# Editing a nanobody against ApaG

The target was the bacterial protein ApaG.

Target sequence: MSEATTRDIRVIVQSQYLPAQSDPPHCWFFVYQVTIDNLSQDPVQLLSREWVITDGEGHTERVRGPGVVGQQPRIDPGETFQYVSGCPLSTPIGTMGGNYTMRLDNGDTFAATIGTFVLKDPMSMN

Starting nanobody, numbered sequentially along the chain: EVQLVESGGGLVQPGGSLRLSCAASGFLSSINVFAWYRQAPGKGRELVAGISSRGKIGYADSVKGRFTISRDNAKNTLYLQMNSLRPEDTAVYYCAAMRFGPGPPPEITVYWGQGTLVTVSS

Backbone model:
Amino acid sequence: MSEATTRDIRVIVQSQYLPAQSDPPHCWFFVYQVTIDNLSQDPVQLLSREWVITDGEGHTERVRGPGVVGQQPRIDPGETFQYVSGCPLSTPIGTMGGNYTMRLDNGDTFAATIGTFVLKDPMSMN
Amino acid sequence: EVQLVESGGGLVQPGGSLRLSCAASGFLSSINVFAWYRQAPGKGRELVAGISSRGKIGYADSVKGRFTISRDNAKNTLYLQMNSLRPEDTAVYYCAAMRFGPGPPPEITVYWGQGTLVTVSS
């Protein structure tokens, strides 16, 4: 789990190992739920995401794309947006983190931080 | 294009059992995992159990040994048998169908049912 707040935009991520989609030792699959709370007084539009993914051998990959889950949601003050997505790793442990690019109604943008969280197969902790 | 309809929720005493059903329709051949999620009051949705298109099964640690996921392919129906229920299992239970796109990380499309309420109280 991670939690980060940027300009009163709170990003919470919870991850779970998904054994049904995993095939050790070839693939460990994780699902994560993102919760984005707009605690500010300004609406924001989520434009794009950037993920930094590091596996258990230290290999790091950056992934950028428009929106999330096919959407660029507008999140008004006091509103919450949630979605679920997934990440395969070639190791039983790794990390994810990154940012969302948010746009204010005046056209200004800022990066809302996604705090780094651990992905792990609970049976791999010995 | 994927519709999911849950049934079988209700009120049950601690130690009791319930069986949830989820009828799936629409374009199902692209679905990688069928799953049950639950959402307790004031919390986010959490994965409870999943079954892949190849029949591989996984459970959250909190329900292992008490819950059993299964699927009847002929009826396109997903089941969750819940035994030894505890007050902590009280939640709205959601059926989910998950389609994984190319990665990494893959974009997941999740189709949700409307939810069915399970209340465990004495």

All structures and outcomes here were computed, and none was confirmed by experiment.

## Step 1: K56R

In a word, the prediction for K56R was worse. In the binder's CDR2, K56 had rested against target A20 and hydrogen-bonded to the backbone of S22. Arginine kept the positive charge, but the variant could not be placed reliably on the target, suggesting that charge alone was not enough here. The starting sequence remained the working design.

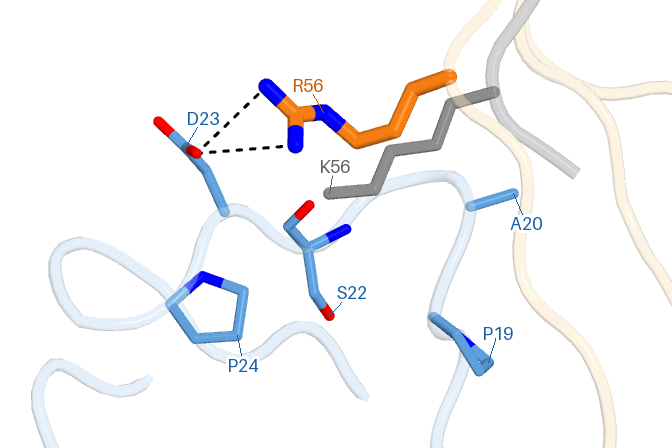
K56R near target A20, S22 and D23, with the old side chain in gray, the new one in orange and target residues in blue. Here and below, any dashes link polar atoms that lie close in one sampled model; some don't hold up in repeat predictions, and the text doesn't count them.

## Step 2: G58S

When G58S was modeled, the stability of the complex was about unchanged. G58 in CDR2 had only grazed target P19 and A20. Serine packed against P19 and hydrogen-bonded to the A20 backbone, so a small side chain fitted, but its added contacts brought no clear benefit. Glycine was kept.

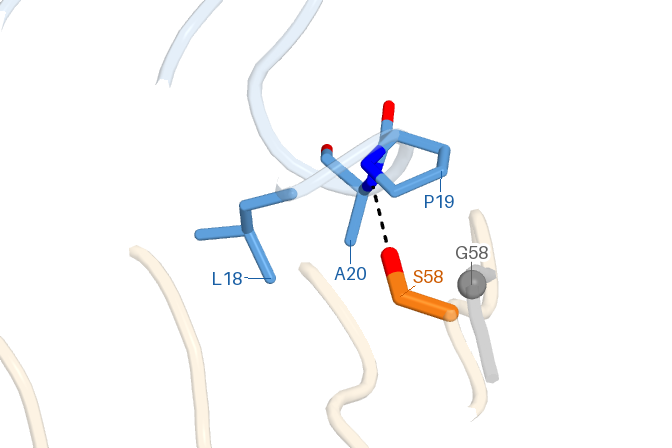
G58S beside target L18, P19 and A20.

## Step 3: P105L

P105L, placed in the working design, seemed highly favorable to predicted binding. In CDR3, proline had touched target I53, V63 and C87. Leucine kept these, reached W51 and M96, and made a backbone hydrogen bond to S85. It probably filled this hydrophobic pocket more completely, and unlike proline it had a backbone NH to offer.

Elsewhere, binder K56 gained a salt bridge with target D23, binder R45 a backbone hydrogen bond to Q16, and binder P104 a contact with V63. Binder P106 and I108 lost their packing against target P88 and G86, respectively. P105L was carried forward.

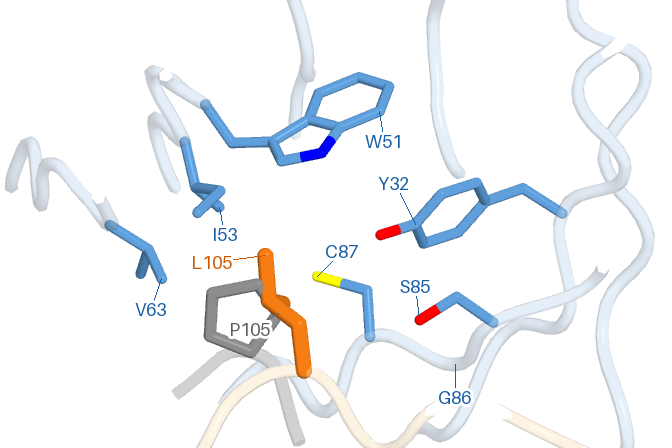
P105L among target W51, I53, V63, S85 and C87.

## Step 4: V33L and L105P

The V33L and L105P variant showed greatly reduced predicted binding, and no dependable pose emerged. V33 in CDR1 had lain against target L18 and Q21. Undoing the previous step's leucine was a likely cause, although the effect of enlarging V33 could not be separated from it. Both edits were dropped.

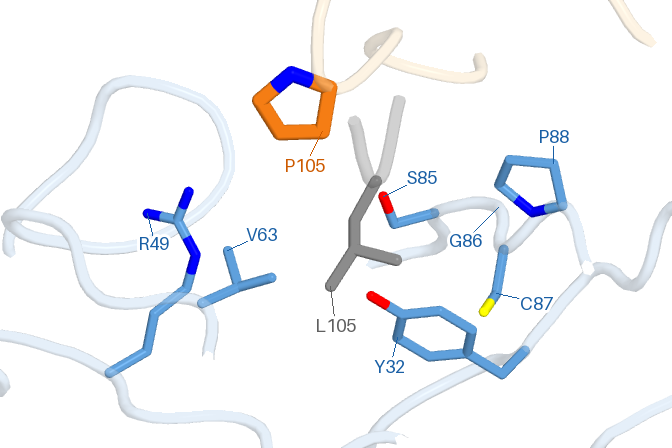
L105P near target V63, S85, G86 and C87.

## Step 5: G58D

Under G58D, the binder's predicted affinity fell sharply. Aspartate packed against target P19, which glycine had only brushed, but binder V33 lost target L18, R45 its hydrogen bond to target Q16, and K56 its salt bridge with target D23. These scattered losses suggested that the larger, charged side chain had shifted the binder. Glycine stayed.

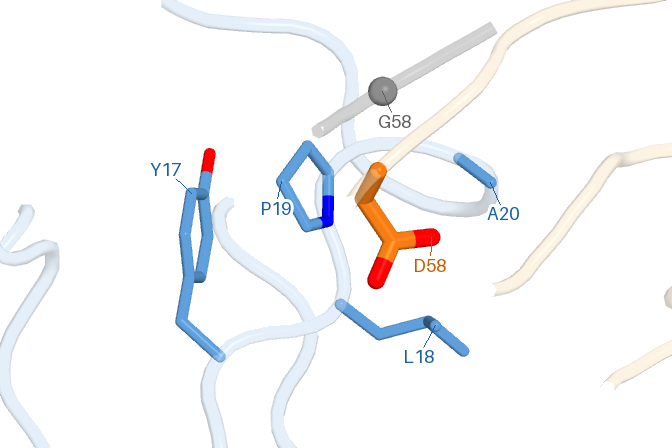
G58D beside target L18, P19 and A20.

## Step 6: P104R

Benchmarked against the working design, P104R ranked about equally for predicted binding. This CDR3 position exchanged its contact with target V63 for packing and a salt bridge with E61, plus a hydrogen bond to the P88 backbone. Polar groups must shed water to pair, which may explain why the new bonds gave no net gain. The edit was not kept.

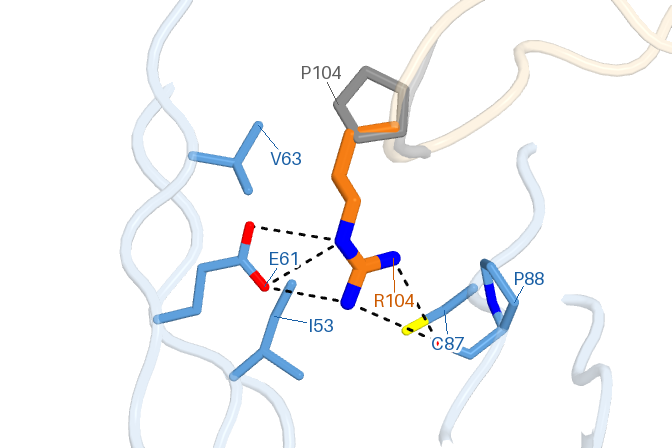
P104R near target E61, V63 and P88.

## Step 7: P106I and E107P

Summed up in a word, the prediction for P106I with E107P was neutral. In CDR3, I106 preserved packing against target F29 and G86 and the backbone pairing with G86, and added P88. P107 still touched target V69 but lacked glutamate's hydrogen bond to it. Binder positions 105 and 106 also lost their backbone bonds to target S85. Gains and losses may have canceled, and the pair was set aside.

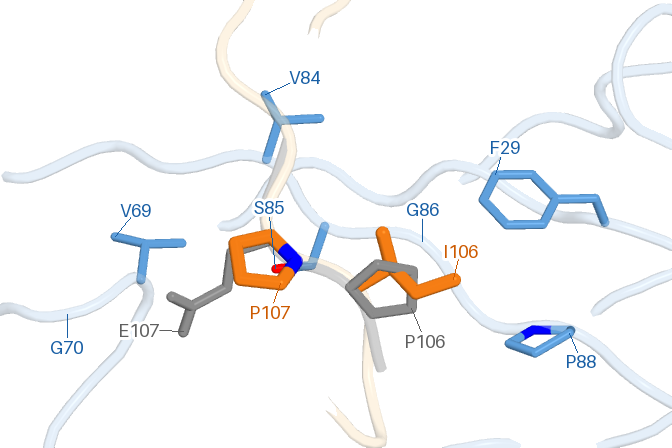
P106I and E107P with target F29, V69, G86 and P88.

## Step 8: S52M and E107N

When S52M and E107N were modeled together, the complex was strongly destabilized, leaving no trustworthy pose. S52 in CDR2 had skimmed target A20, while binder E107 had packed against and hydrogen-bonded to target V69. Methionine might have crowded the surface around A20, but neither edit was tested alone. Neither was kept.

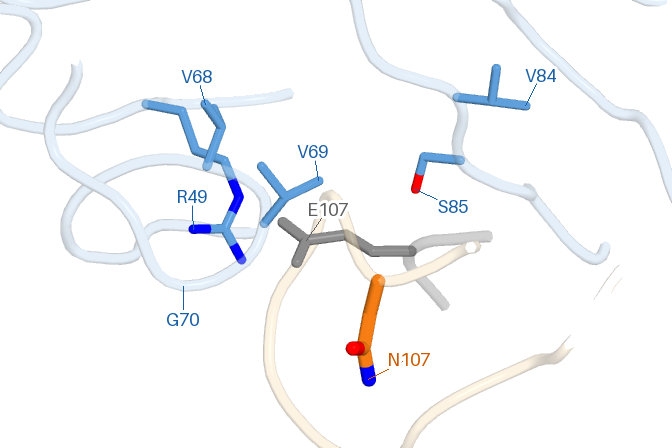
E107N laid onto the earlier design's pose, near target R49, V69 and G70.

## Step 9: V33T and F100L

V33T and F100L together appeared unfavorable to predicted binding. Binder T33 gained a hydrogen bond to target Q21 but gave up valine's contact with L18. In CDR3, L100 retained target F29 but no longer reached Q21 as phenylalanine had. The lost packing plausibly outweighed the new bond, and the working design stood.

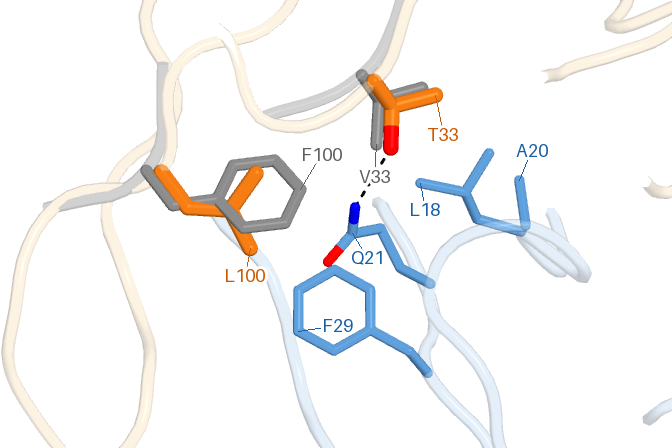
V33T and F100L near target L18, Q21 and F29.

## Step 10: P106T and I108K

The P106T and I108K variant showed much weaker computed binding and could not be positioned with confidence. Binder P106 and I108 had paired their backbones with target G86 and V84, respectively, and I108 had nestled against F29, V31, V84 and S85. Burying lysine's charge on this largely nonpolar patch was probably costly, though threonine may have contributed. Both were discarded.

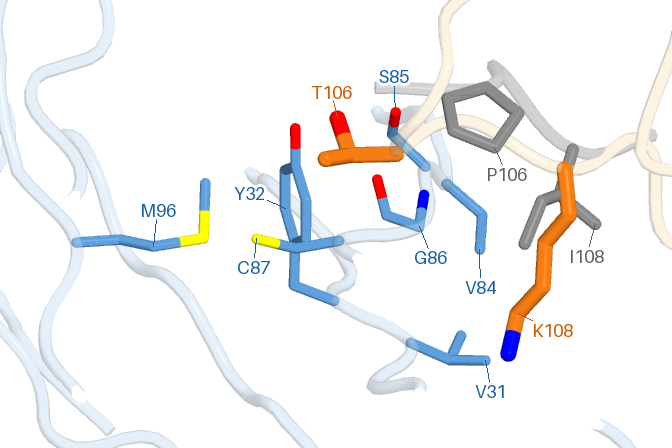
I108K and P106T laid onto the earlier design's pose, near target V31, V84, S85 and G86.

## Step 11: G101F and L105P

Under G101F and L105P, expected affinity dropped steeply. CDR3 position 101 made no lasting target contact as either residue, while P105 kept only target V63 from leucine's pocket. The bonds from binder R45 to target Q16 and binder K56 to target D23 also disappeared. New contacts, including a salt bridge from binder E107 to target R49, evidently did not compensate, and the pair was rejected.

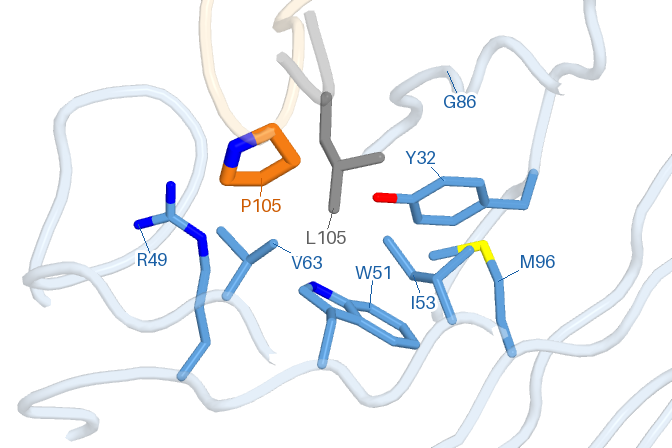
L105P with target W51, I53, V63 and M96.

## Step 12: G101R and L105P

Compared with the working design, G101R with L105P ranked far lower for predicted binding. Binder R101 found no steady partner, and P105 again touched only target V63. Neighboring P106 lost target F29 and its backbone pairing with G86. Every variant that restored P105 had fared badly, pointing to the missing leucine as the common cause. Neither edit was retained.

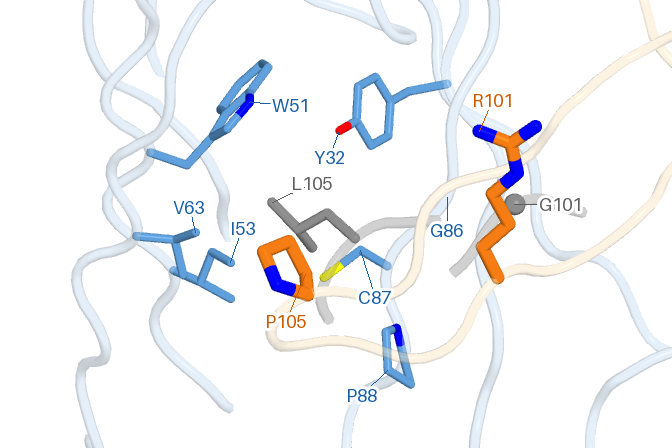
L105P and G101R with target W51, I53, V63 and G86.

## Step 13: S52I and G58I

In brief, the prediction for S52I with G58I was much worse. Both CDR2 residues had only lightly met the target, S52 at A20 and G58 at P19 and A20. The variant gave no reliable pose, perhaps because branched side chains needed more room than this short helix allowed. The small residues stayed.

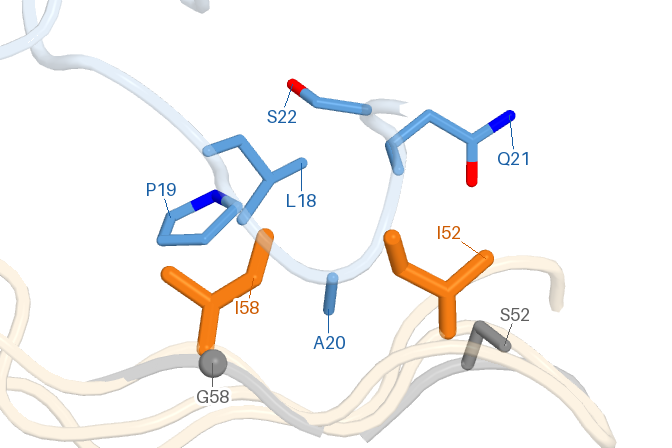
S52I and G58I laid onto the earlier design's pose, beside target P19, A20 and Q21.

## Step 14: Y59G and P106S

When Y59G and P106S were modeled, the complex became far less stable. CDR2 position 59 hardly met target P19 before or after. Binder S106 kept its backbone bonds and target F29 but stopped packing against G86, while binder R45 and L105 lost their backbone bonds to target Q16 and S85, respectively. The contacts did not fully explain so large a drop; added flexibility from either edit was one possibility. Both were dropped.

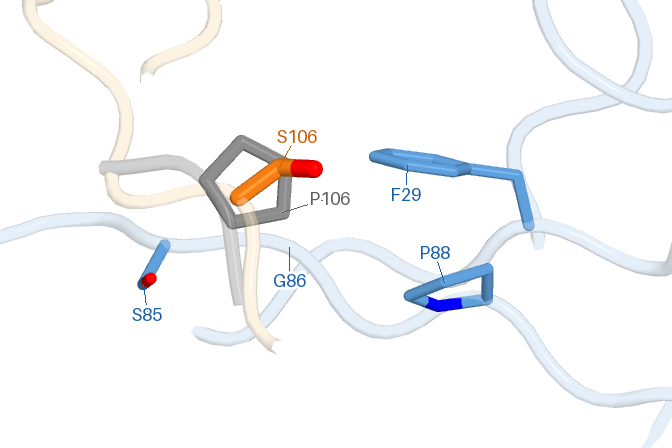
P106S near target F29, S85 and G86.

## Step 15: M98L and E107P

M98L and E107P, placed in the working design, seemed favorable to predicted binding. CDR3 position 98 only grazed target L18 either way, and P107 kept the packing against target V69 without the hydrogen bond. Binder P104 lost target V63, and binder L105 and P106 lost their backbone bonds to target S85.

The contacts therefore did not explain the gain. Proline may have stiffened the loop, but E107P had also belonged to a neutral pair in step 7, and neither edit could be credited alone. Both were carried forward.

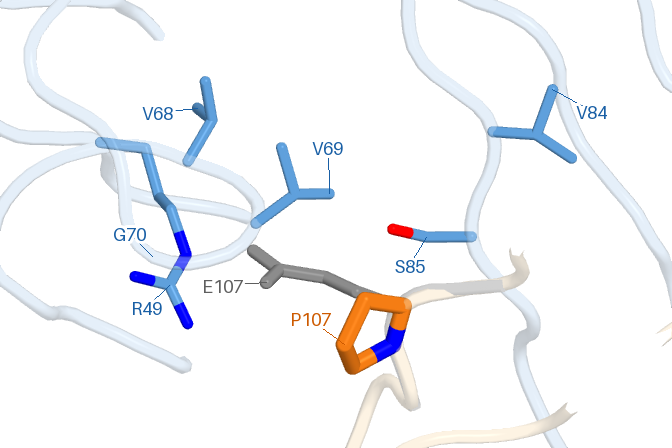
E107P near target V69, G70, V84 and S85.

## Step 16: P106Q

The P106Q variant showed reduced predicted binding. Glutamine held on to target F29 and the backbone pairing with G86 but lost proline's packing against G86. Elsewhere, binder D61 moved from target M123 to P122, and binder L47 and P104 picked up target Q16 and V63, respectively. Serine had lost the same G86 packing whereas isoleucine had kept it, hinting at a preference for nonpolar side chains. Proline stayed.

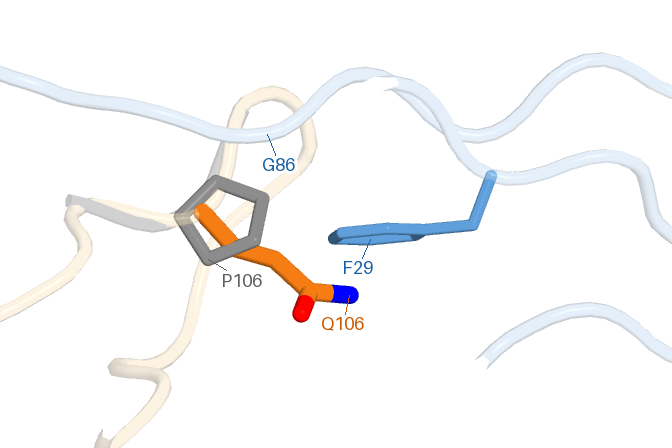
P106Q beside target F29 and G86.

## Step 17: G58L

Under G58L, modeled affinity moved sharply downward. Leucine pressed against target P19 and binder V33 gained target A20, but binder V33 and L47 both lost target L18, and binder R45 lost its bond to Q16. As with aspartate, closer local contact apparently displaced neighboring parts of the binder. The edit was rejected.

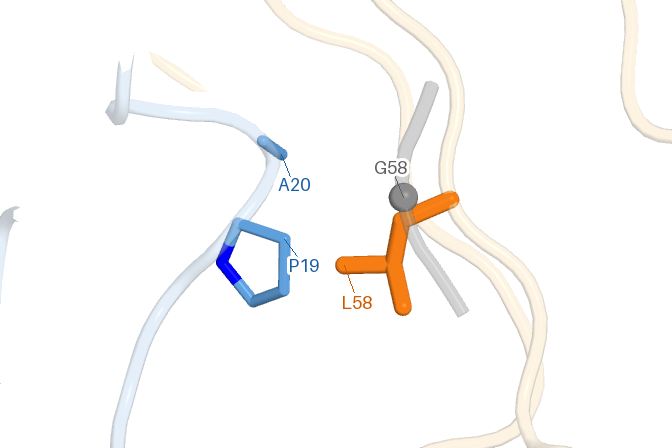
G58L beside target P19 and A20.

## Step 18: G58M

Set against the working design, G58M ranked far lower for computed binding. Methionine packed against both target P19 and A20, yet the same contacts with target L18 and Q16 vanished. Since charged, branched and flexible side chains had all done poorly here while serine was tolerated, size was the likeliest problem. Glycine was kept.

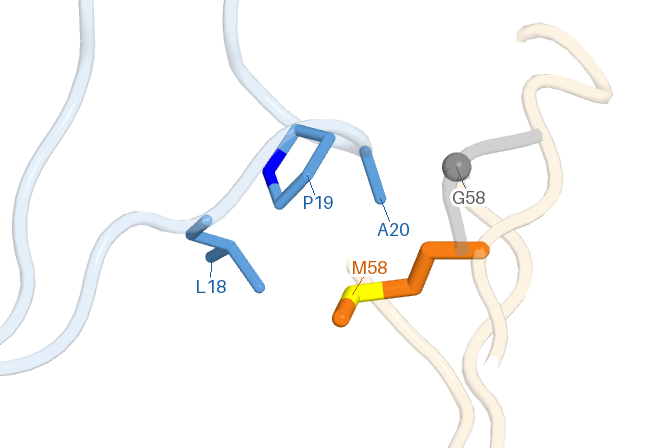
G58M beside target L18, P19 and A20.

## The final design and what ApaG favored

The best design carried M98L, P105L and E107P. Its predicted binding was far better than the start's, and its interface was modeled with confidence.

Final sequence: EVQLVESGGGLVQPGGSLRLSCAASGFLSSINVFAWYRQAPGKGRELVAGISSRGKIGYADSVKGRFTISRDNAKNTLYLQMNSLRPEDTAVYYCAALRFGPGPLPPITVYWGQGTLVTVSS

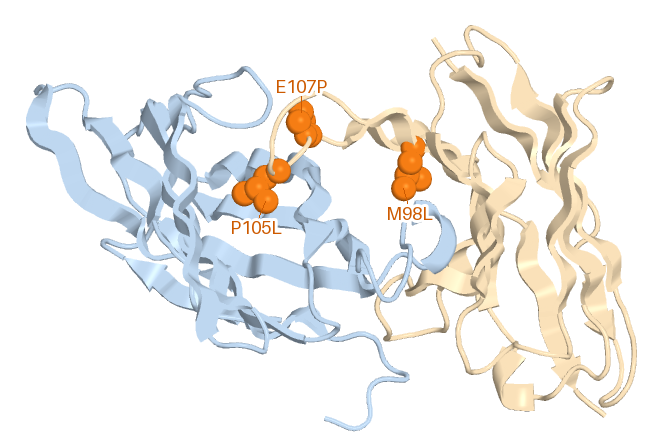
The final complex, with the target in pale blue, the binder in pale orange and the side chains changed by M98L, P105L and E107P as orange spheres.

The predictions favored a largely nonpolar CDR3 lying along the target's V84 to G86 strand. The clearest gain came from binder L105, in the pocket of target W51, I53, V63, C87 and M96. Beside it, binder P106 and I108 combined nonpolar packing with backbone pairing, while F100 covered target Q21 and F29, and V110 met target V84. Binder L98 and P107 were supported only as a pair.

Around the target's P19 to Q21 helix, the predictions favored glycine or serine at binder position 58, lysine at 56 reaching target S22 and D23, and binder V33 and L47 resting against target L18. Framework R45 and L47 added backbone bonds to target Q16. The changes to avoid were proline at binder position 105, bulk at 58, arginine at 56 and glutamine at 106, and, less certainly because they came in pairs, bulk at 52 and charge at 108. New hydrogen bonds or salt bridges did not by themselves improve predicted binding, whereas reaching deeper into the hydrophobic pocket appeared to.